# Redesigning a 69-residue minibinder against a Gcp-like protein

The target, a Gcp-like domain-containing protein from Mycoplasmatota: MKLFLDTSSEDFLLLLIDENNKIIDNIFYSSYKKKVNLIVDSFKEILKKNNFKVSDLSSLYTNIGPGFFTGTRSSLVFFRTLAMINKLDVYTCTSFDILEKQNQSENLYLDAQGGSAYHFKKSSKNIEVINNFEGILNKINYNDLVINWDYYKNIFIKTDKKNLLDLSVLYIKKPQIGEKK

The starting binder: DEDDEELEEIIDEAFDPIDERIDQFLKENKGSSNPEKLIEAFLRFFKALAKGLEKFLKAFKKKLKKKKN

Backbone model:
């Protein structure tokens, strides 16, 4: 069995998937401010409801951002530690890997909080921070992940097990707004 | 919310000691013969960390609101 966990936004998604990439179950909370507190309880609930143990998992999938720092980092730390204990495979994607599958616009904007946005430009694959953003923010549609997981399964990159401790969120610092790639 | 953004930056800096605690937890439990007991201990440990972060956030938000008065 496989798990996908995303706490990079204001929403919470934990998705249970079989080895054939078929959706088995999910736990979703919309606009839940204290998502870090949900991680353990939701993980235990989805395993208990579906009658498995951690030893029945083969791989863990998560979004490394950009997004809400506390949520994104907490999910990554949780999954990489489980993988280290149980020798599970870890797969990661970015928030824009998901959003790009949902929205074909050249320019995509995710909430960076505090009036700022993460700006993704599809043609260059560049991500930057825009301060005092007054445009329309995009949001990841998590219901589409729940319904159409097979459409997303190939956006993820496998992490080498020897590098799990060094695995970090995609960090784009706000004071670096003048830095160009 | 602007207060949440300031608090989030402080929380990010606070995560470095949490990563060190997790690394130490893994070192102390390396070679455990019972992975299921190790997982259960980790779940309790992680839940305690999450509660600590929540309490820190609540207390710091209260200080920020007092500064704006």
């Amino acid at each position: 069995m496989k798990l996908f966990l995303d706490t990079s936004s204001e929403d919470f998604l934990l998705l249970l998937i079989d080895e054939n990439n078929k959706i088995i179950d999910n736990i979703f909370y919309s606009s839940y401010k204290k998502k870090v507190n949900l991680i353990v309880d939701s993980f235990k609930e989805i395993l208990k409801k579906n009658n498995f143990k951690v030893s029945d998992l083969s791989s863990l999938y998560t979004n490394i951002g950009p997004g809400f720092f506390t949520g994104t980092r907490s999910s990554l730390v949780f999954f990489r530690t489980l993988a280290m204990i149980n020798k599970l495979d870890v797969y990661t994607c970015t928030s824009f890997d998901i959003l790009e599958k949902q929205n074909q616009s050249e320019n995509l904007y995710l909430d960076a909080q505090g009036g700022s946005a993460y700006h993704f430009k599809k043609s260059s694959k560049n991500i930057e921070v825009i301060n005092n953003f007054e445009g329309i923010l995009n949001k990841i549609n998590y219901n589409d992940l729940v319904i159409n997981w097979d459409y997303y399964k190939n956006i993820f990159i496998k992490t080498d097990k020897k590098n799990l401790l060094d695995l970090s969120v995609l960090y784009i610092k706000k004071p670096q707004i003048g830095e160009k790639k | 919310d602007e207060d949440d953004e300031e608090l989030e930056e402080i929380i990010d800096e606070a995560f470095d000691p949490i990563d060190e605690r997790i690394d130490q937890f893994l070192k102390e439990n390396k070679g455990s013969s019972n992975p299921e007991k190790l997982i259960e201990a980790f779940l309790r440990f992680f839940k305690a960390l999450a509660k600590g972060l929540e309490k820190f956030l609540k207390a710091f938000k209260k200080k920020l609101k007092k500064k704006k008065n």

The site was mostly helical. Binder helix 1 ran along target Thr70, Arg73, Val77 and Arg80. Helix 2 covered a hydrophobic patch around target Val40, Phe78, Leu82 and Ile85, with target Lys34 and Asp41 nearby.

All structures and binding effects here were predicted by computation, not measured. Every replacement was in the binder and was made on the best design so far, called the parent sequence.

## Trial 1

This trial combined p.Glu8Gln, p.Asp12Asn and p.Ala50Thr. Glu8 had grazed target Phe69, Asp12 had salt-bridged target Arg73, and Ala50 had rested on target Val36. Predicted binding stayed about where it was, and the parent was kept. Asn12 hydrogen-bonded to Arg73 and met Phe69, while Thr50 remained on Val36, suggesting that position 12 did not need a charge.

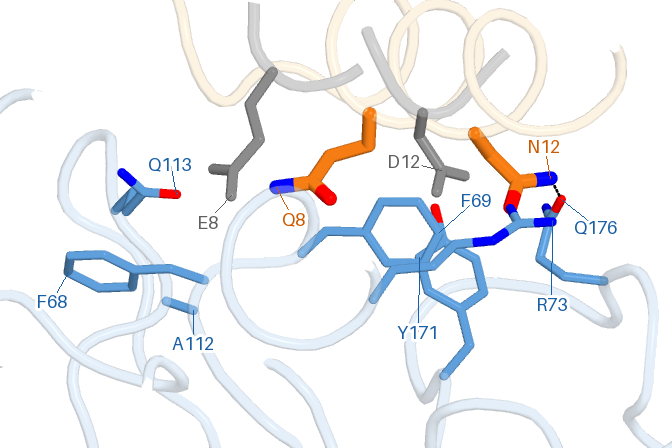
Binder p.Asp12Asn and p.Glu8Gln near target Phe69, Arg73 and Tyr171, with old side chains gray, new ones orange and target residues blue. Throughout, dashed lines are the polar contacts of just the one model drawn; the text goes by what most predictions agree on, which may be fewer bonds.

## Trial 2

Next came p.Asp23Thr and p.Glu36Ile. Asp23 had brushed target Leu165, and Glu36 had paired with target Lys53. This form was predicted to perform worse than the parent. Ile36 found no lasting partner, and Thr23 made only glancing contacts. The lost ion pair was a possible but unproven cause.

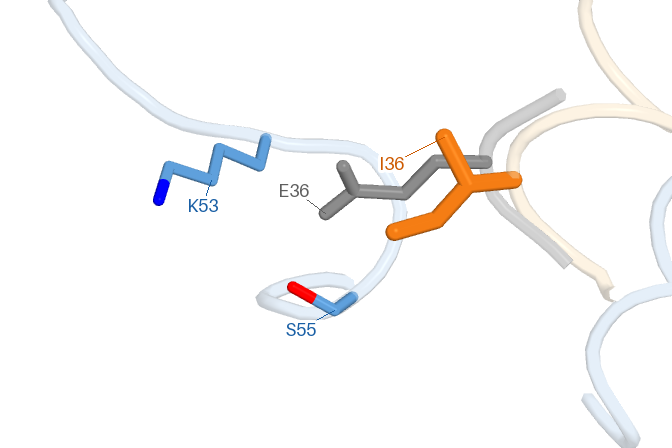
Binder p.Glu36Ile beside target Lys53 and Ser55.

## Trial 3

The replacements p.Leu38Tyr and p.Phe42Trp altered helix 2. Both original residues had touched target Ile85, and Phe42 also target Phe78, Thr81 and Leu82. The computed effect on binding was strongly unfavorable. No reliable complex emerged, perhaps because the larger rings overcrowded the patch.

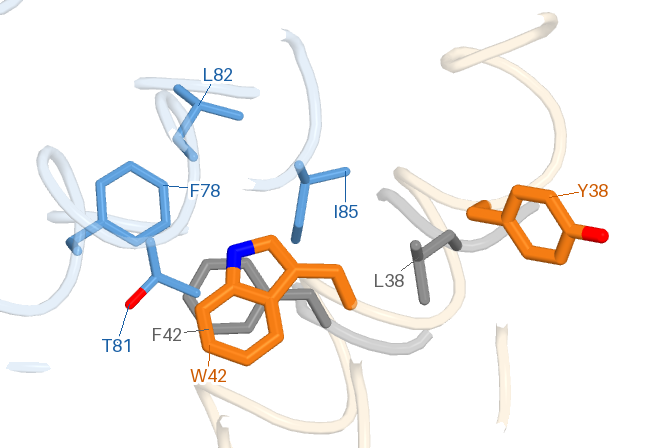
Binder p.Phe42Trp and p.Leu38Tyr with target Phe78, Thr81, Leu82 and Ile85.

## Trial 4

Here p.Asp12Thr, p.Asp16Glu, p.Glu36Tyr and p.Phe46Gln came together. The aspartates had bound target Arg73, Glu36 target Lys53, and Phe46 target Ile39, Val40, Ser74 and Phe78. Predicted binding became far worse, and the binder's placement was uncertain. A polar amide in place of a ring on that hydrophobic surface was the likeliest culprit.

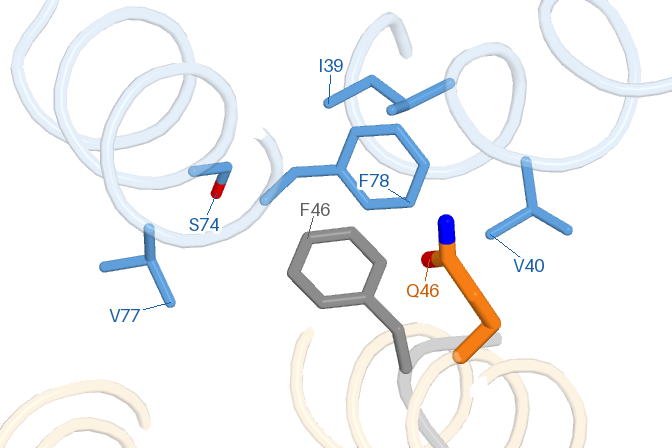
Binder p.Phe46Gln, overlaid on the earlier pose, near target Ile39, Val40 and Phe78.

## Trial 5

This trial paired p.Glu5Ile with p.Asp12Ala. Glu5 had skimmed target Lys174, and Asp12 had bound target Arg73. The variant was predicted to perform on a par with the parent, which was retained. Ala12 lay against target Phe69. Its bonds to Arg73 and the Glu36 bridge to target Lys53 were gone, so neither seemed essential, leaving trial 2 poorly explained.

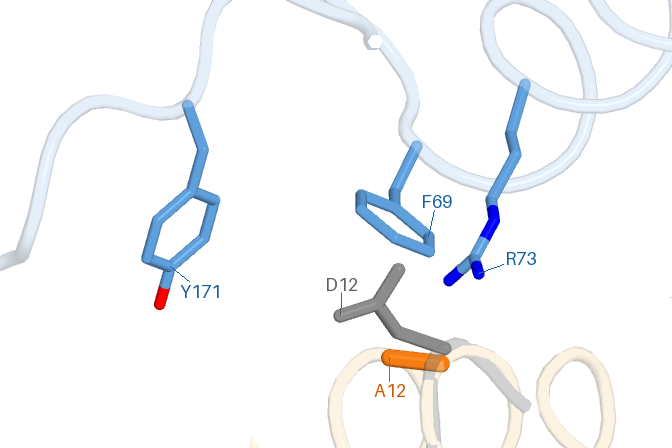
Binder p.Asp12Ala with target Phe69, Arg73 and Tyr171.

## Trial 6

Helix 1 received p.Ile18Val and p.Asp19Glu. Ile18 had no stable contact, while Asp19 had bridged target Arg73 and Arg80. The predicted effect was favorable, and this became the parent sequence. Glu19 kept both bridges and reached target Val77, plausibly through its extra methylene. Binder Asp23 gained a bridge to Arg80, and Glu36 lost its own. Val18 stayed clear of the target, though its contribution was not isolated.

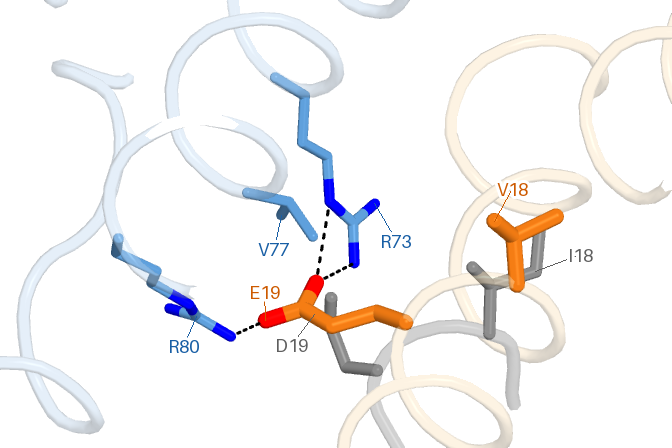
Binder p.Asp19Glu and p.Ile18Val with target Arg73, Val77 and Arg80.

## Trial 7

The next pair was p.Asp4Phe and p.Asp23Asn. Asp4 had grazed target Gly114, and Asp23 had paired with target Arg80. Modelled binding was essentially unchanged, so the parent stood. Phe4 found no partner and Asn23 only brushed Arg80, which perhaps was adequately served by binder Glu19.

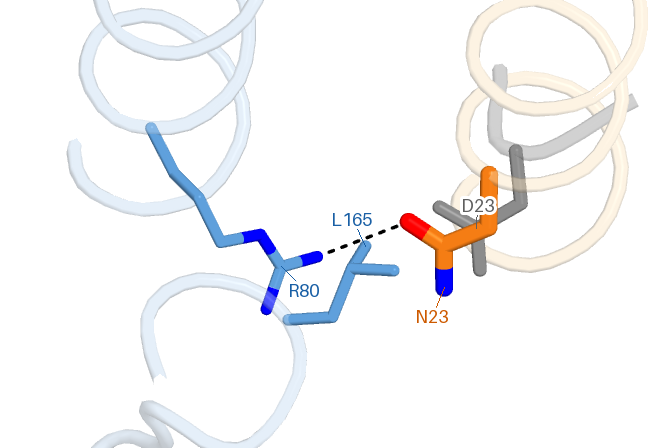
Binder p.Asp23Asn beside target Arg80 and Leu165.

## Trial 8

This trial introduced p.Glu9Gln, p.Glu19Thr, p.Glu36Ala and p.Lys47Thr. Glu9 and Glu36 had made little or no contact. Glu19 had bridged target Arg73 and Arg80, and Lys47 had crossed target Val40 to target Asp41. The variant was predicted to trail the parent. Both threonines hardly reached the target, probably being too short, and neither could form a salt bridge.

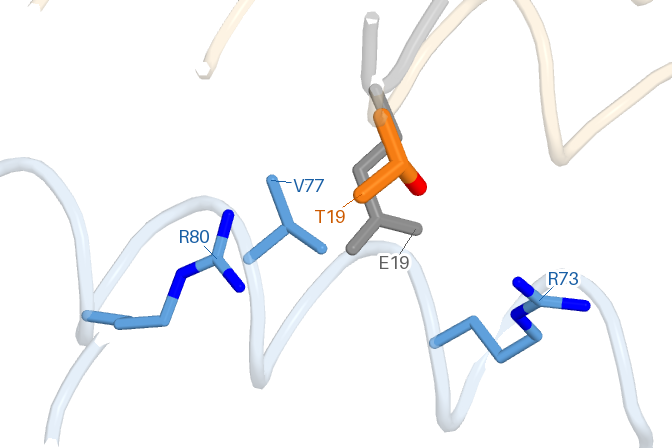
Binder p.Glu19Thr with target Arg73, Val77 and Arg80.

## Trial 9

The replacements p.Glu9Arg and p.Glu13Tyr changed two residues without lasting target contacts. The computed effect was unfavorable. Tyr13 gained no partner, while Arg9 sat near target Lys180, where like charges may have repelled.

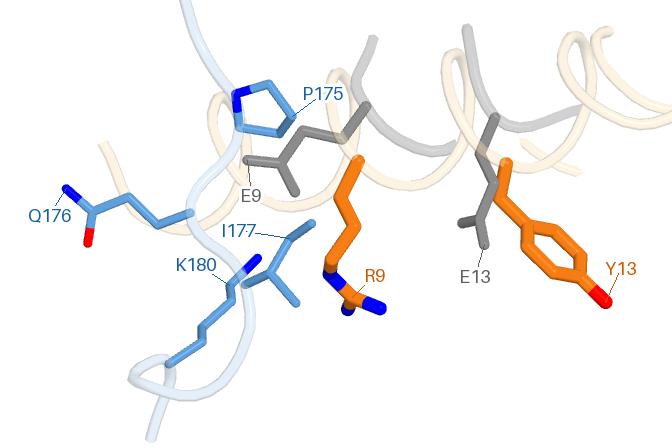
Binder p.Glu9Arg and p.Glu13Tyr near target Gln176, Ile177 and Lys180.

## Trial 10

Here the replacements were p.Ile11Lys, p.Phe15Ala and p.Ala50Ile. Ile11 had contacted target Thr70, Phe15 target Arg73, Ser74 and Val77, and Ala50 target Val36 and Asn37. Predicted binding got worse. Lys11 only grazed Thr70, Ala15 kept just Arg73, and Ile50 just Val36. Binder Glu19 and Glu54 each lost a salt bridge. A lysine near the target's basic residues may have been unwelcome, but no single cause was established.

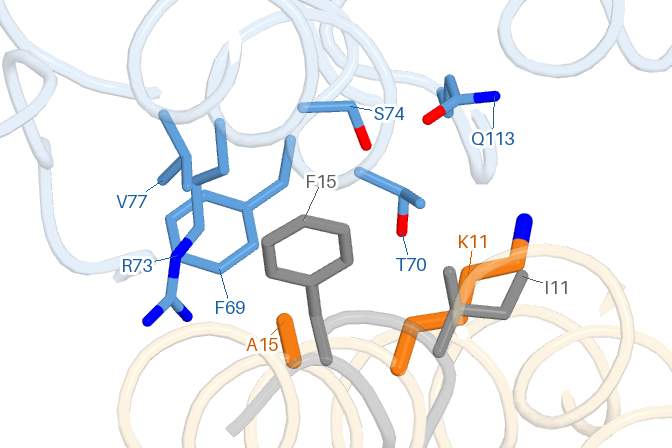
Binder p.Phe15Ala and p.Ile11Lys with target Thr70, Arg73, Ser74 and Val77.

## Trial 11

This trial combined p.Asp12Arg, p.Ala50Ile and p.Leu53Met. Asp12 had engaged target Phe69 and Arg73, Ala50 target Val36 and Asn37, and Leu53 had skimmed target Thr70. This form was predicted to outperform the parent and replaced it. Arg12 gave up the salt bridge but kept a backbone hydrogen bond with Arg73 and lay against Phe69 and target Tyr171. Met53 settled on Thr70, and Ile50 on Val36. Arginine suits aromatic neighbours, and the longer reach at 12 and 53 may have helped.

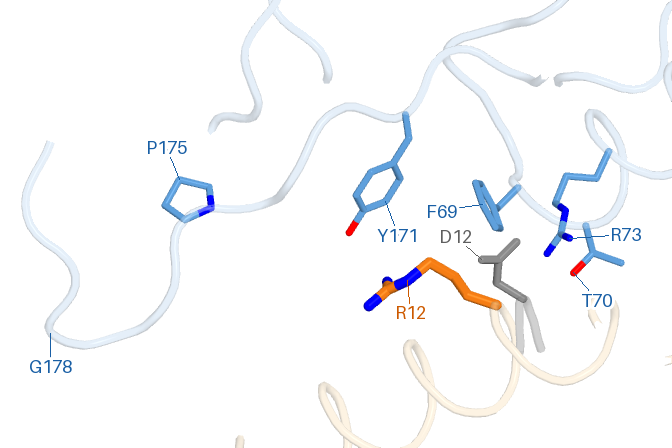
Binder p.Asp12Arg with target Phe69, Arg73 and Tyr171.

## Trial 12

Next were p.Arg12His and p.Phe42Thr. Arg12 had reached target Phe69, Arg73 and Tyr171, and Phe42 had covered target Phe78, Thr81, Leu82 and Ile85. The predicted effect was severely unfavorable, with no dependable binding mode. Threonine probably underfilled the patch that tryptophan may have overfilled, though neither was tested alone.

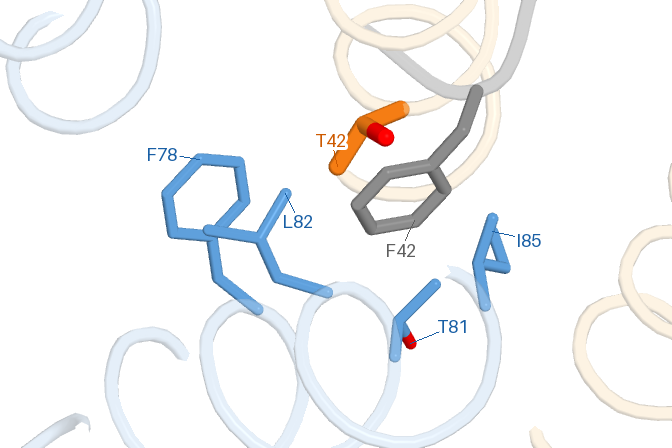
Binder p.Phe42Thr with target Phe78, Thr81, Leu82 and Ile85.

## Trial 13

This trial brought p.Phe15Ala, p.Asp23Asn, p.Ile39Thr and p.Lys58Asp. Phe15 had touched target Arg73, Ser74 and Val77, Asp23 target Arg80, and Ile39 target Val54 and Ile85. Lys58 had no steady partner. Predicted binding improved, and all four were carried forward. Thr39 hydrogen-bonded to target Asn86, and Asp58 paired with target Lys34. These polar matches plausibly outweighed the contacts given up at 15, 23 and 39. Evidently Ala15 could be tolerated, despite trial 10.

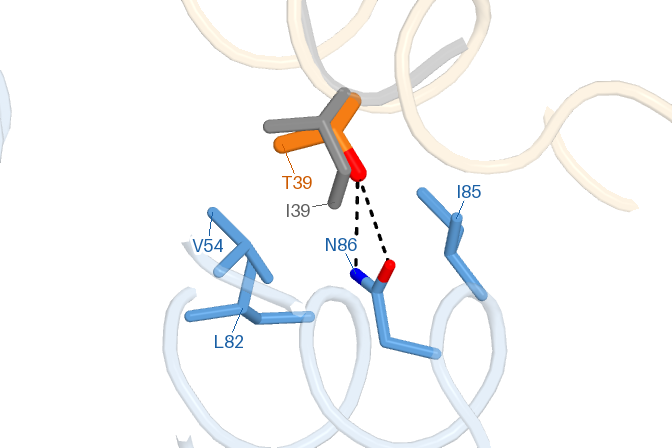
Binder p.Ile39Thr with target Val54, Ile85 and Asn86.

## Trial 14

The replacements were p.Glu19Pro, p.Phe25Val, p.Leu43Met and p.Asp58Glu. Glu19 had bridged target Arg73 and Arg80, Phe25 had grazed target Ile85, Leu43 had lain on target Val40, Phe43, Lys44 and Phe78, and Asp58 had bound target Lys34. The variant was predicted to perform far below the parent. Met43 kept its neighbours, but Val25 and Glu58 lost contact. Pro19 lost both bridges and may have distorted helix 1, where Arg12 and Ala15 also let go of Arg73.

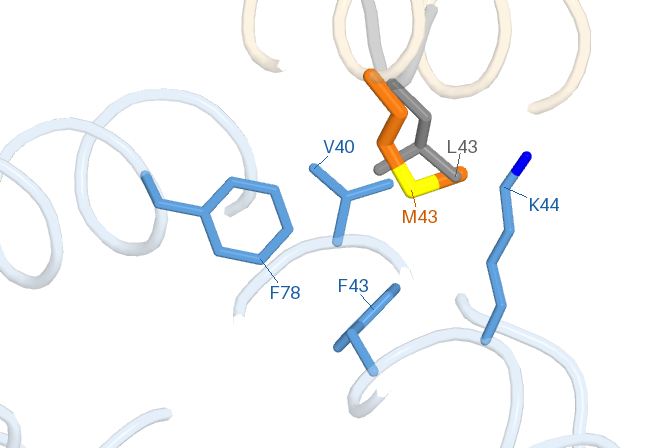
Binder p.Leu43Met with target Val40, Phe43, Lys44 and Phe78.

## Trial 15

Here p.Arg12Ile, p.Asp16Ser, p.Leu26Met and p.Glu54Tyr were combined. Arg12 had bonded to target Arg73 and Tyr171, and Asp16 to Arg73. Leu26 had touched target Thr81, Met84 and Ile85, and Glu54 target Lys34 and Val36. The computed effect was unfavorable. Met26 and Tyr54 preserved their contacts, with Tyr54 adding target Asn37. Ile12 and Ser16 lost theirs, pointing to a looser hold around Arg73.

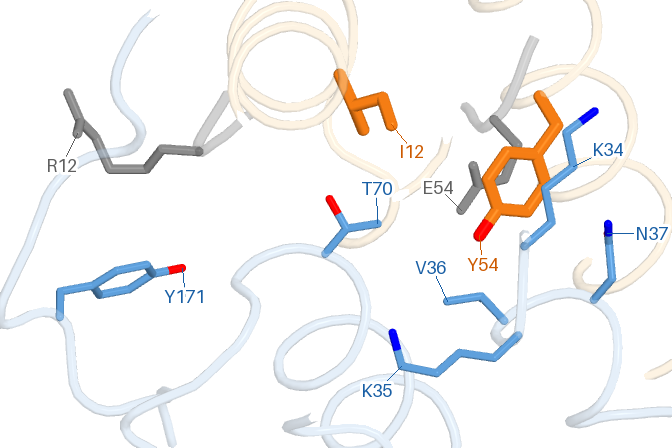
Binder p.Glu54Tyr and p.Arg12Ile with target Lys34, Val36, Asn37 and Tyr171.

## Trial 16

This trial comprised p.Asp1Pro, p.Ile11Ala, p.Lys47Val and p.Ile50Gly. Asp1 and Ile11 had made only light contacts. Lys47 had paired with target Asp41, and Ile50 had covered target Val36 and Asn37. Predicted binding fell sharply. Val47 touched Asn37 and target Val40 but could not bridge Asp41, and Gly50 scarcely met Val36. Glycine may also have loosened helix 2, whose Asp58 lost its bridge.

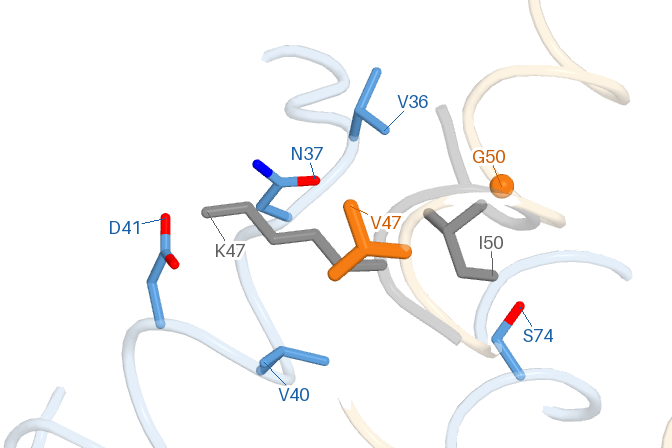
Binder p.Lys47Val and p.Ile50Gly with target Val36, Asn37, Val40 and Asp41.

## Trial 17

Next came p.Asp16Asn, p.Leu43Gln and p.Glu54Asp. Asp16 had bridged target Arg73, Leu43 had lain among target Val40, Phe43, Lys44 and Phe78, and Glu54 against target Lys34 and Val36. This form was predicted to perform far worse than the parent. Asn16 made only a hydrogen bond, and the shorter Asp54 fell back. Gln43 kept the same neighbours, but burying an amide among them was probably costly.

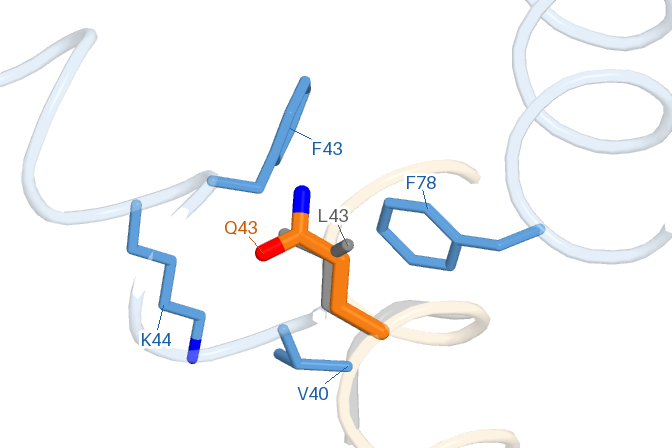
Binder p.Leu43Gln with target Val40, Phe43, Lys44 and Phe78.

## Trial 18

The replacements were p.Arg12Leu, p.Lys47Asn and p.Asp58Ala. The original residues had bonded to target Arg73 and Tyr171, Asp41, and Lys34, respectively. The predicted effect was strongly unfavorable. Leu12 touched only target Phe69, Asn47 only target Val40, and Ala58 nothing steadily. Losing polar links on both helices probably added up.

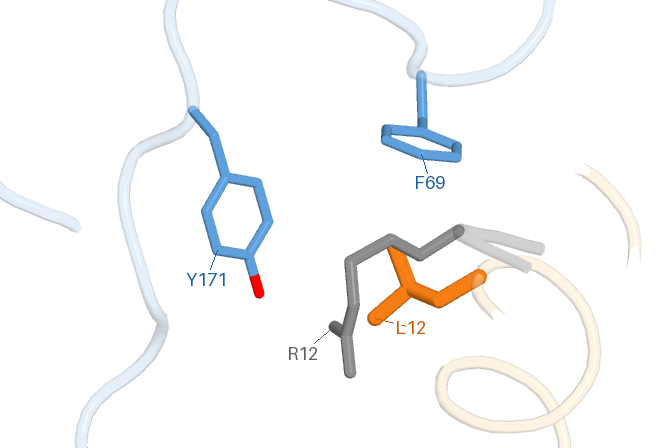
Binder p.Arg12Leu with target Phe69 and Tyr171.

## The final design

The best design came from trial 13 and also carried the replacements of trials 6 and 11. It was predicted to bind far better than the starting binder, with a confidently modelled interface.

Its sequence: DEDDEELEEIIREAADPVEERINQFLKENKGSSNPEKLTEAFLRFFKALIKGMEKFLDAFKKKLKKKKN

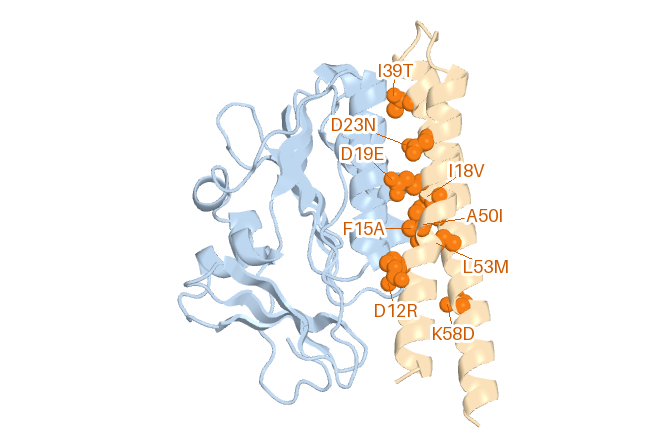
The final complex, with the target pale blue, the binder pale orange and side chains differing from the start as orange spheres.

## What this target wants

Because replacements came in groups, these preferences were inferred. The predictions favored a hydrophobic core of binder Phe42, Leu43 and Phe46 around target Phe78, flanked by Ile22, Leu26 and Leu38 toward target Thr81 and Ile85, and by Ile50 on target Val36.

Around that core, they favored complementary charges: binder Asp16 and Glu19 for target Arg73 and Arg80, Lys47 for target Asp41, and Asp58 for target Lys34. Binder Arg12 and Thr39 supplied hydrogen bonds to target Tyr171 and Asn86, while Glu54 and Met53 had the reach for target Val36 and Thr70. Position 15 tolerated alanine, and position 23 asparagine.

The predictions argued against polar residues in the core, extra bulk at 38 and 42, proline or glycine within the helices, positive charge near target Lys180, and short uncharged residues at 19 and 47.